Mutations at the interface of a nanobody and an mRNA interferase

An isoleucine on a strand of the target, an mRNA interferase from Bacillota, lay where CDR1, CDR3 and the framework of the starting nanobody converged. All structures and effects described here came from computation, and none was measured by experiment.

Target sequence: MIENIVRGEIYIADLDPCIGSEQGGIRPVVIIQNNTGNRFSTTTIVAPITTKLGKAYLPTHLVINKRTGIYKKSMILLEQIRIIDKSRLLEKLSILEDQEIDLMDRSLRISVGLN

Starting binder sequence: QVQLVEYGGGSVQAGGYLRLSCVASGSTDDIIWEGWYRQAPGKERELVASILDGGSTNYADSVKGRFTISRDNAKNTVYLQMNSLKPEDTAVYYCAALSAYRGYISYWGQGTQVTVSS

Folding the sequences together gives this model.
């Protein structure tokens, strides 16, 4: 079991089973839950990451560039947030930079209807 | 457009060994992660071992020290060397791969049975 997860870290996760239009399968996710929750809960909150960049972007989408562990330009889908049990986390892949966390915070406010 | 095929399953006595192979074909250049899962009857599947594109490996506690995952890039093949086998290792073993091509798509093999007799 993965322990000591931190907000802004990127993991490979097994999101199956899922229902309908939920994002499933093995895929990268970013940890968006606050670190108190990450330390004390058996669950965390994530958003999925994709390399599909050819469709219309939403204000809840955040593009991230290549880095260690992320070999192609990718996009975080902050409208598709999900609670998961930590046992779904398979492997740490990468981490967001501070500027990207600031941008993520703006997109999350939009996604959940906050000013 | 990745196909995974497992080989090497079978029956063995406790204390024995087996080596599983997972051969990948198709669009394999973008695979960034490969893993071995197992599923015993009536149980949920579990990740046994995994390997990243850069070579970093991870193991379930129940197999650490007994199983070794490795990759031969020239043959597009991932291996699971299973030593000191126990009856509780009995399961269908599946190979999985994660490709970064066109949106992060995961692929699964059909599975191979491993049976360990006491």
């Amino acid at each position: 079991m993965i322990e000591n997860i931190v907000r802004g870290e990127i993991y490979i996760a097994d999101l199956d089973p899922c229902i309908g239009s939920e994002q499933g399968g093995i895929r990268p996710v970013v940890i968006i839950q606050n670190n108190t929750g990450n330390r004390f809960s058996t669950t965390t909150i994530v958003a999925p990451i994709t390399t599909k960049l050819g469709k219309a972007y939403l204000p809840t989408h955040l593009v991230i560039n290549k880095r260690t562990g992320i070999y192609k330009k990718s996009m975080i889908l902050l409208e598709q947030i999900r609670i998961i049990d930590k046992s779904r986390l398979l492997e740490k892949l990468s981490i967001l930079e501070d500027q990207e966390i600031d941008l993520m915070d703006r997109s999350l406010r939009i996604s959940v209807g906050l000013n | 457009q990745v196909q995974l095929v497992e080989y090497g399953g079978g029956s063995v006595q406790a204390g024995g060994y087996l080596r599983l192979s997972c051969v990948a074909s198709g669009s394999t250049d973008d695979i960034i992660w490969e893993g071995w899962y197992r599923q015993a009857p009536g149980k949920e599947r579990e990740l046994v071992a995994s390997i990243l594109d850069g070579g970093s490996t991870n193991y379930a506690d129940s197999v650490k020290g007994r199983f070794t995952i490795s990759r031969d890039n020239a043959k597009n093949t991932v291996y699971l060397q299973m030593n000191s086998l126990k009856p509780e290792d009995t399961a269908v073993y599946y190979c999985a791969a994660l490709s970064a091509y066109r949106g992060y798509i995961s692929y699964w093999g059909q599975g191979t049975q491993v049976t360990v007799s006491s």

Residues are numbered sequentially along each chain, without an antibody numbering scheme. That isoleucine, target Ile26, was packed against binder Trp33, Tyr37, Leu98, Ser106 and Trp108. Nearby, CDR3 lay against target Pro28 and Ile49 to Thr51, while CDR2 met target Glu91. Each trial introduced a pair of binder mutations into the incumbent, the best design up to that point.

Trial 1. Ser50→Lys and Leu52→Phe were predicted to impair binding severely. In CDR2, Ser50 had hydrogen-bonded to target Glu91 and Leu52 had packed against it. The variant could not be placed reliably on the target. Although lysine complements glutamate in charge, the larger side chains may have crowded this patch.

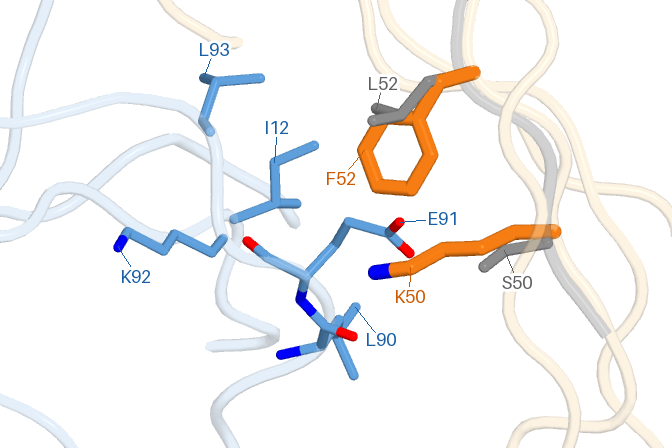
Ser50→Lys and Leu52→Phe, overlaid on the earlier pose near target Leu90, Glu91 and Lys92, with old side chains gray, new ones orange and target residues blue. Throughout, dashed lines are the polar contacts of just the one model drawn; the description keeps to bonds found in a majority of the models.

Trial 2. With Tyr101→His and Tyr104→Ile, the nanobody was predicted to bind far more weakly. In CDR3, Tyr101 had only grazed target Thr51 and Lys72, whereas Tyr104 had covered target Pro28, Ile49, Thr50 and Thr51. No dependable complex emerged, and removal of the well-packed ring seemed the likelier cause.

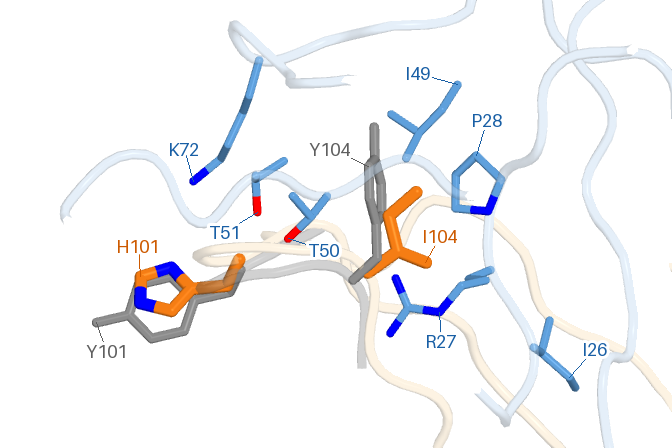
Tyr101→His and Tyr104→Ile, overlaid on the earlier pose near target Pro28, Ile49, Thr51 and Lys72.

Trial 3. Leu98→Tyr with Tyr101→Phe was predicted to impair binding greatly, leaving the binder's position uncertain. Leu98 of CDR3 had fitted against target Ile12, Ile26 and Arg27, where a long, rigid ring may have lacked room. The mutation at 101 removed only a peripheral hydroxyl.

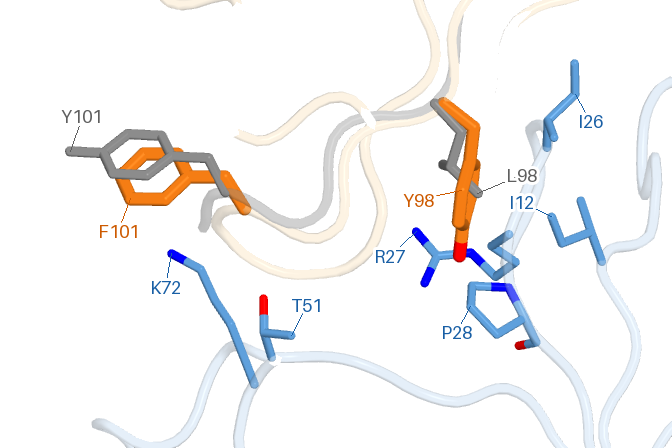
Leu98→Tyr and Tyr101→Phe, overlaid on the earlier pose near target Ile12, Ile26, Arg27 and Thr51.

Trial 4. Ala100→Pro and Ile105→Thr, both in CDR3, were predicted to improve binding, and the variant became the incumbent. Pro100 kept the backbone hydrogen bond to target Thr51, added packing on target Lys72 and may have stiffened the loop. Neither residue at 105 made lasting contact. Elsewhere, binder Asn58 gained a hydrogen bond to the backbone of target Leu90 and binder Tyr104 packed on target Arg27, while binder Ser106 lost its bond to the backbone of target Ile26.

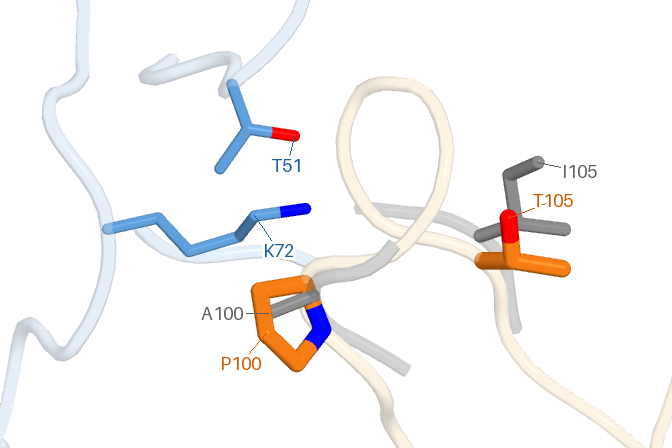
Ala100→Pro and Ile105→Thr, with target Thr51 and Lys72.

Trial 5. Tyr101→Phe and Tyr104→Trp gave much weaker predicted binding. Residue 101 remained marginal, brushing target Lys72 in place of Thr51. Trp104 still covered target Pro28 and Ile49 to Thr51 and reached Leu93, but it lost the tyrosine's packing and backbone hydrogen bond with target Arg27. The wider ring may have shifted the loop.

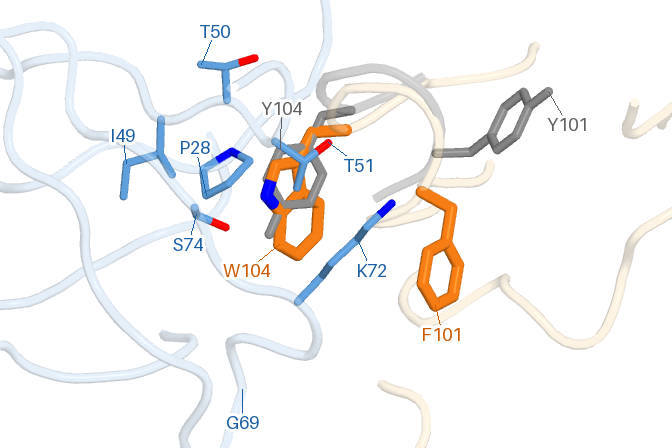
Tyr101→Phe and Tyr104→Trp, with target Pro28, Ile49, Thr51 and Lys72.

Trial 6. Asn58→Ser and Tyr104→Gly were predicted to impair binding heavily, and no credible complex was obtained. Serine shortened the CDR2 side chain that had bonded to the backbone of target Leu90. Glycine removed the entire ring from the surface around target Pro28 and Ile49, probably the greater loss.

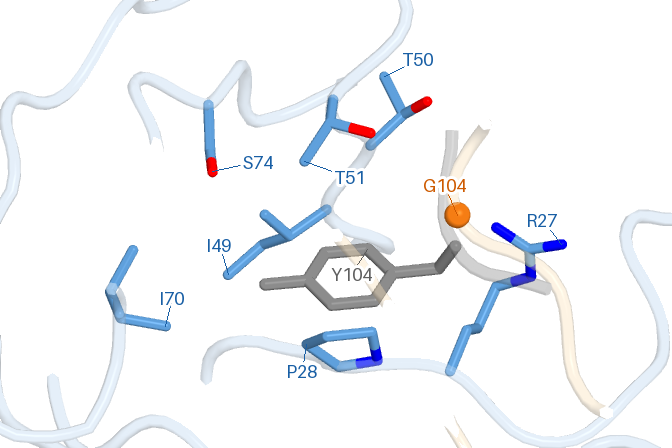
Tyr104→Gly, with target Arg27, Pro28, Ile49 and Thr51.

Trial 7. The variant carrying Ile32→Lys and Tyr104→Phe was predicted to bind much more weakly, with no settled placement. Lysine put a charge where CDR1 had packed on target Tyr71, while phenylalanine kept the ring at 104 without its hydroxyl. Either could have been responsible, so a need for the hydroxyl was not established.

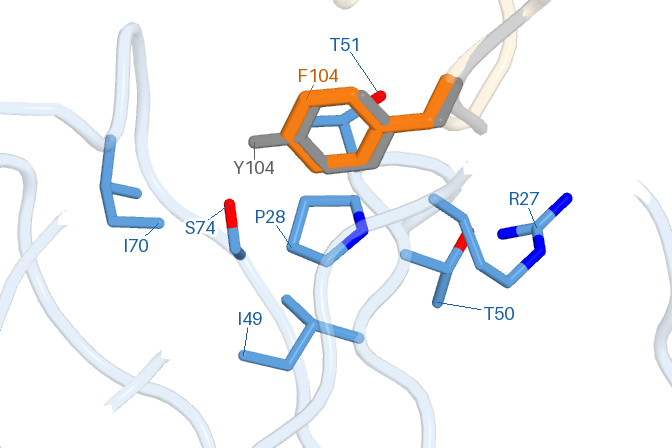
Tyr104→Phe, with target Pro28, Ile49, Ile70 and Ser74.

Trial 8. Asp53→Ser together with Tyr104→Gly was predicted to impair binding sharply. Asp53 of CDR2 had hydrogen-bonded to and packed on target Tyr71, but the variant's contacts could not be assigned reliably. The shared result with trial 6 pointed to the missing ring at 104.

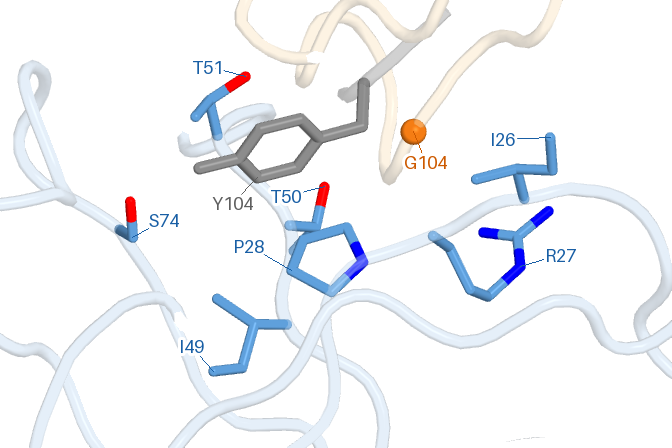
Tyr104→Gly, with target Ile26, Pro28, Ile49 and Thr50.

Trial 9. Leu52→Lys and Asp53→Pro left predicted binding about the same, and the incumbent was retained. The new lysine kept the packing on target Glu91, formed a salt bridge with it and hydrogen-bonded to the backbone of target Lys92. Binder Trp33 also gained a bond to that glutamate. Pro53, however, lost contact with target Tyr71, so gains and losses may have cancelled.

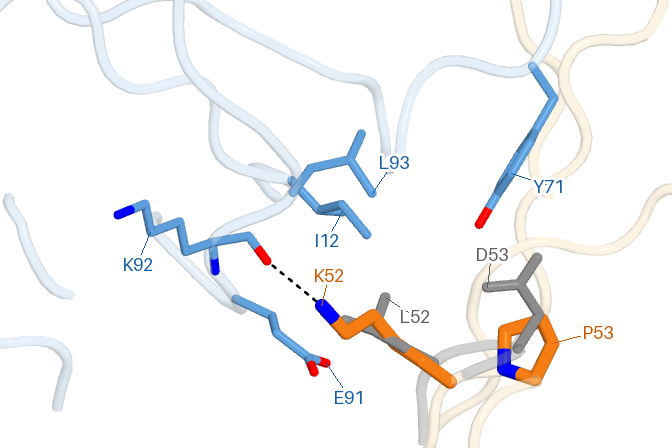
Leu52→Lys and Asp53→Pro, with target Tyr71, Glu91 and Lys92.

Trial 10. Pro100→Lys and Gly103→Trp were predicted to weaken binding drastically, and the complex was poorly defined. The backbone of Gly103 in CDR3 had hydrogen-bonded to target Arg27, Thr50 and Thr51, a close approach that probably left no space for tryptophan. Lysine also replaced proline's packing on target Lys72 with a potentially repulsive charge.

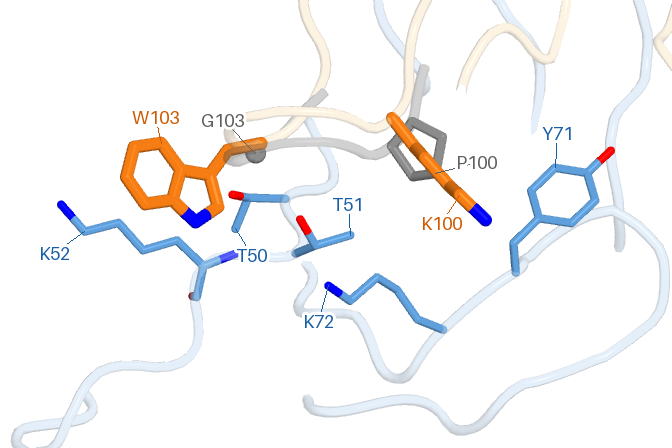
Pro100→Lys and Gly103→Trp, with target Thr50, Thr51 and Lys72.

Trial 11. With Leu98→Tyr and Pro100→Tyr, predicted binding was severely impaired. No trustworthy arrangement replaced the packing of Leu98 on target Ile12, Ile26 and Arg27, or of Pro100 on target Lys72. As in trial 3, tyrosine may have been too large at 98, and here the proline's constraint was also removed.

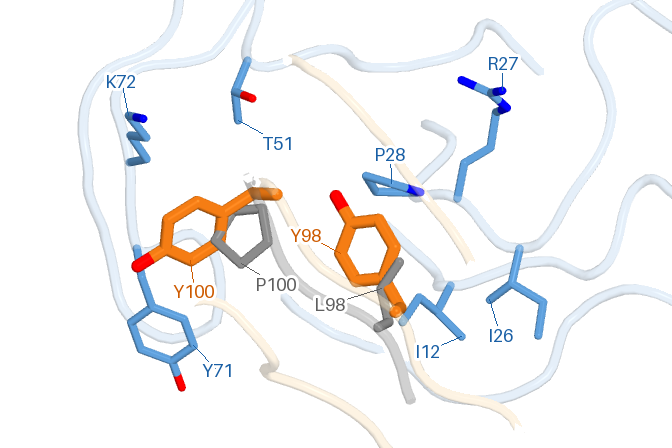
Leu98→Tyr and Pro100→Tyr, with target Ile12, Ile26, Thr51 and Lys72.

Trial 12. Ser50→Ile and Gly103→Ser yielded a nanobody predicted to bind far more weakly, without a reliable position on the target. Ser50 had only lightly touched target Glu91 in this incumbent. Even a small side chain at 103 may have disturbed the backbone bonds to target Arg27, Thr50 and Thr51, though the branched isoleucine could also have contributed.

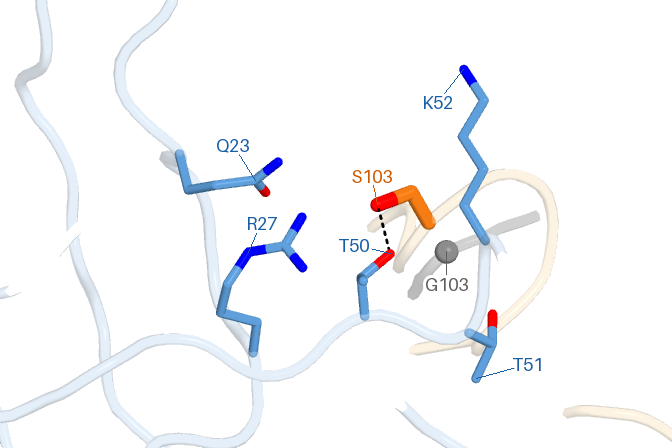
Gly103→Ser, with target Arg27, Thr50 and Thr51.

Trial 13. Thr57→Glu and Gly103→Leu were predicted to impair binding strongly, again without a well-defined complex. Thr57 of CDR2 had sat at the edge of target Glu91, where another acid could be repelled. Leucine added bulk where the CDR3 backbone had lain against target Thr50 and Thr51.

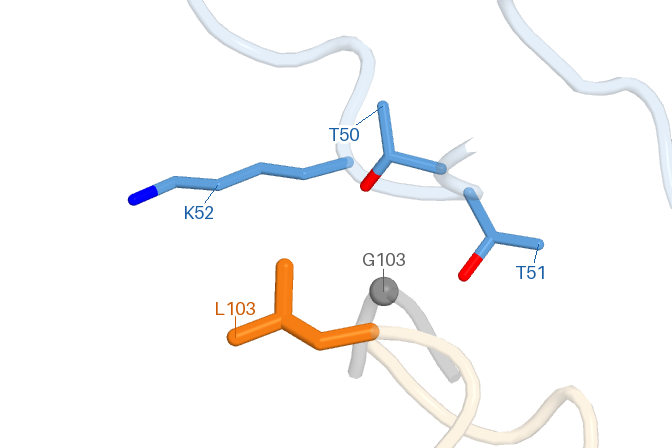
Gly103→Leu, with target Thr50, Thr51 and Lys52.

Trial 14. Asp29→Ser and Asp53→Val produced a variant predicted to bind more tightly, which became the incumbent. Position 29 in CDR1 made no persistent contact before or after. Val53 gave up the hydrogen bond to target Tyr71 but kept the packing, unlike proline in trial 9. A nonpolar group may suit that ring better than a carboxylate, although the contacts alone did not explain the gain.

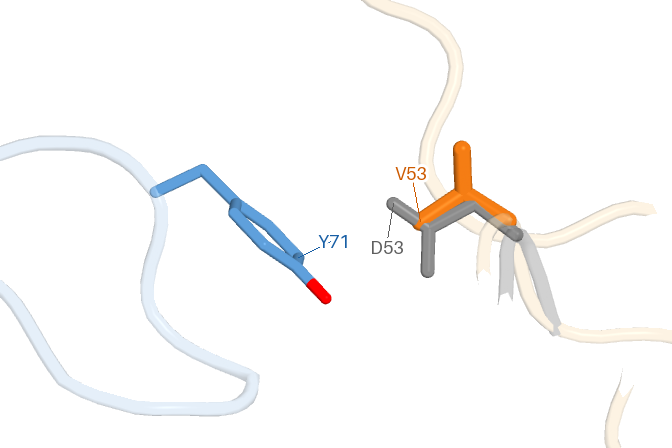
Asp53→Val, with target Tyr71.

Trial 15. Asn58→Lys and Tyr101→Ala were predicted to improve binding and were carried forward. Lys58 exchanged the hydrogen bond to the backbone of target Leu90 for packing on target Glu91. Its positive charge may have helped, although no salt bridge was seen. Ala101 skimmed target Thr51 as the tyrosine had, suggesting that the ring was dispensable and that trials 2, 3 and 5 had suffered mainly from their other mutations.

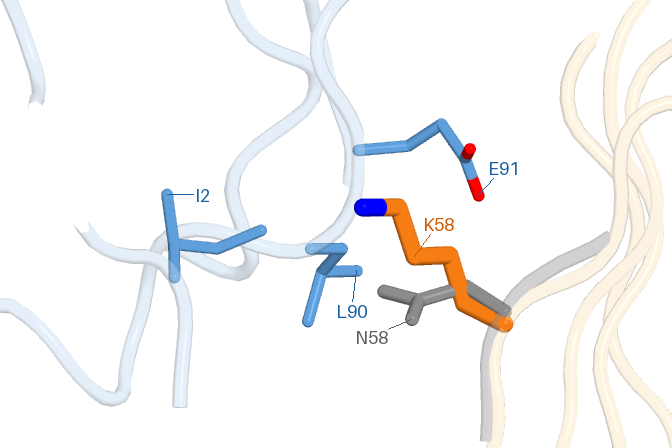
Asn58→Lys, with target Ile2, Leu90 and Glu91.

Trial 16. Pro100→His with Tyr104→Leu was predicted to impair binding greatly. His100 kept the backbone bond to target Thr51 but packed on Tyr71 instead of Lys72. Leu104 retained most contacts and added a backbone bond to target Thr51, yet no longer packed on target Arg27. Binder Ser106 regained its bond to target Ile26, while binder Gly103 lost its bond to target Thr50. These modest shifts only partly accounted for so large an effect.

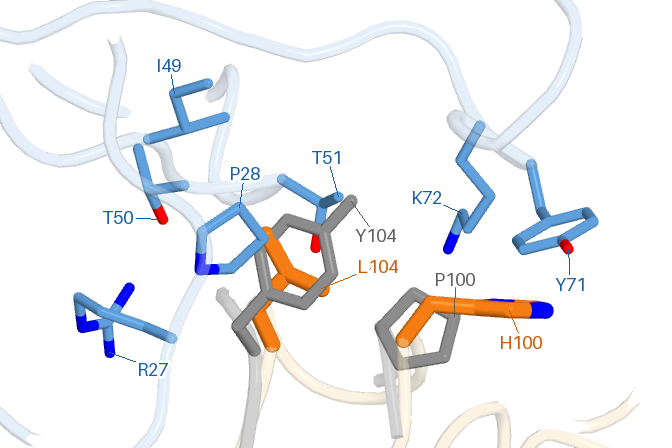
Pro100→His and Tyr104→Leu, with target Arg27, Pro28, Thr51, Tyr71 and Lys72.

Trial 17. Much weaker binding was predicted for Leu52→Ile with Gly103→Leu, and the binder could not be located with confidence. Isoleucine altered only the branching of the side chain on target Glu91. Leucine at 103, shared with trial 13, more plausibly obstructed the backbone's approach to target Thr50 and Thr51.

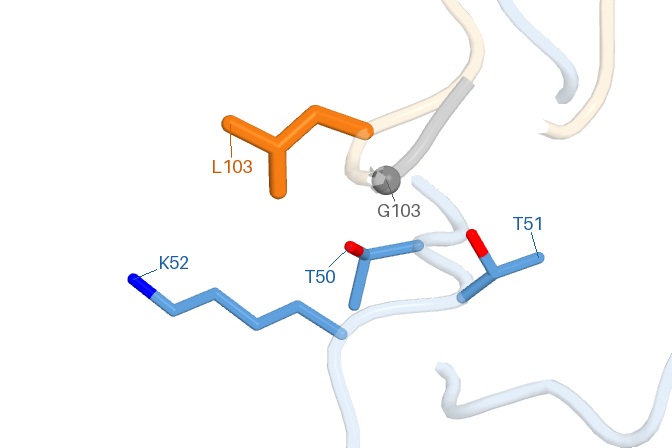
Gly103→Leu, with target Thr50, Thr51 and Lys52.

Trial 18. Ser50→Thr and Ser106→Tyr were predicted to impair binding substantially. The new threonine preserved the serine's hydrogen bond to target Glu91, and Tyr106 in CDR3 extended its packing from target Ile26 to Gly25. However, binder Tyr37 lost contact with target Ile26, binder Leu98 with target Arg27, and binder Gly103 its bond to target Thr50. The added ring may have displaced its neighbors.

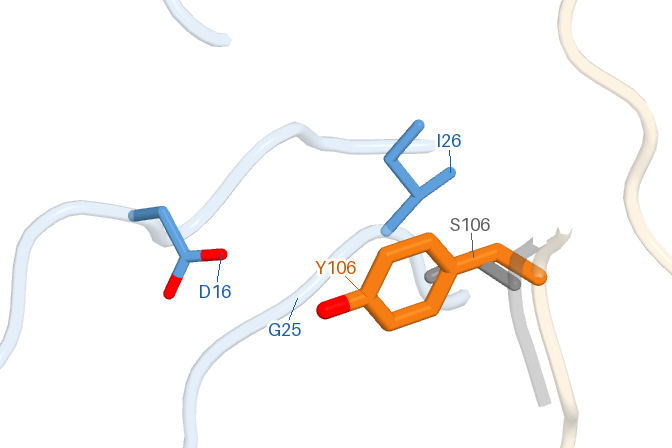
Ser106→Tyr, with target Asp16, Gly25 and Ile26.

The best design was that of trial 15, which was predicted to bind far more tightly than the starting nanobody, with a confidently modelled interface. It carried Asp29→Ser, Asp53→Val, Asn58→Lys, Ala100→Pro, Tyr101→Ala and Ile105→Thr.

Final binder sequence: QVQLVEYGGGSVQAGGYLRLSCVASGSTSDIIWEGWYRQAPGKERELVASILVGGSTKYADSVKGRFTISRDNAKNTVYLQMNSLKPEDTAVYYCAALSPARGYTSYWGQGTQVTVSS

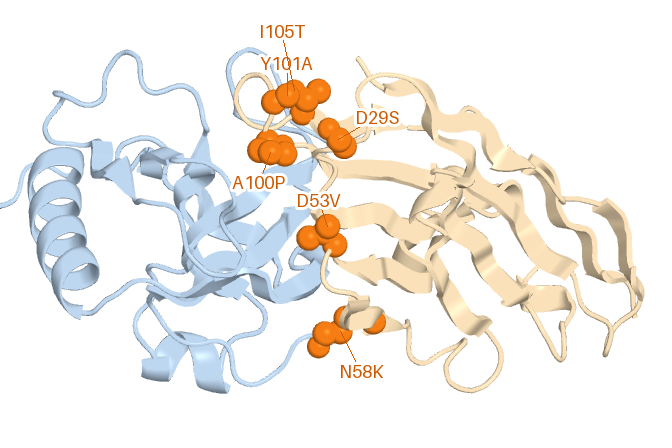
The whole final complex, with the target pale blue, the binder pale orange and side chains that differ from the start as orange spheres.

Because mutations were paired, the preferences of individual positions remained inferences. The predictions favored a closely fitted CDR3: glycine at 103 for backbone bonding to target Arg27, Thr50 and Thr51, tyrosine at 104 across target Arg27, Pro28 and Ile49 to Thr51, and proline at 100 against target Lys72. Around target Ile26 they favored leucine at 98 and a small serine at 106, alongside the unvaried binder Trp33, Tyr37 and Trp108. Binder Arg45 and Leu47, also unvaried, supplied a salt bridge to target Asp14 and packing on target Leu90.

At the edges, the predictions favored nonpolar side chains at binder positions 32 and 53 against target Tyr71. Beside target Glu91 they favored serine at 50, leucine or possibly lysine at 52, and lysine at 58, while alanine sufficed at 101. They argued against any side chain at 103, replacement of the tyrosine at 104 or the proline at 100, and added bulk at 50, 98 or 106.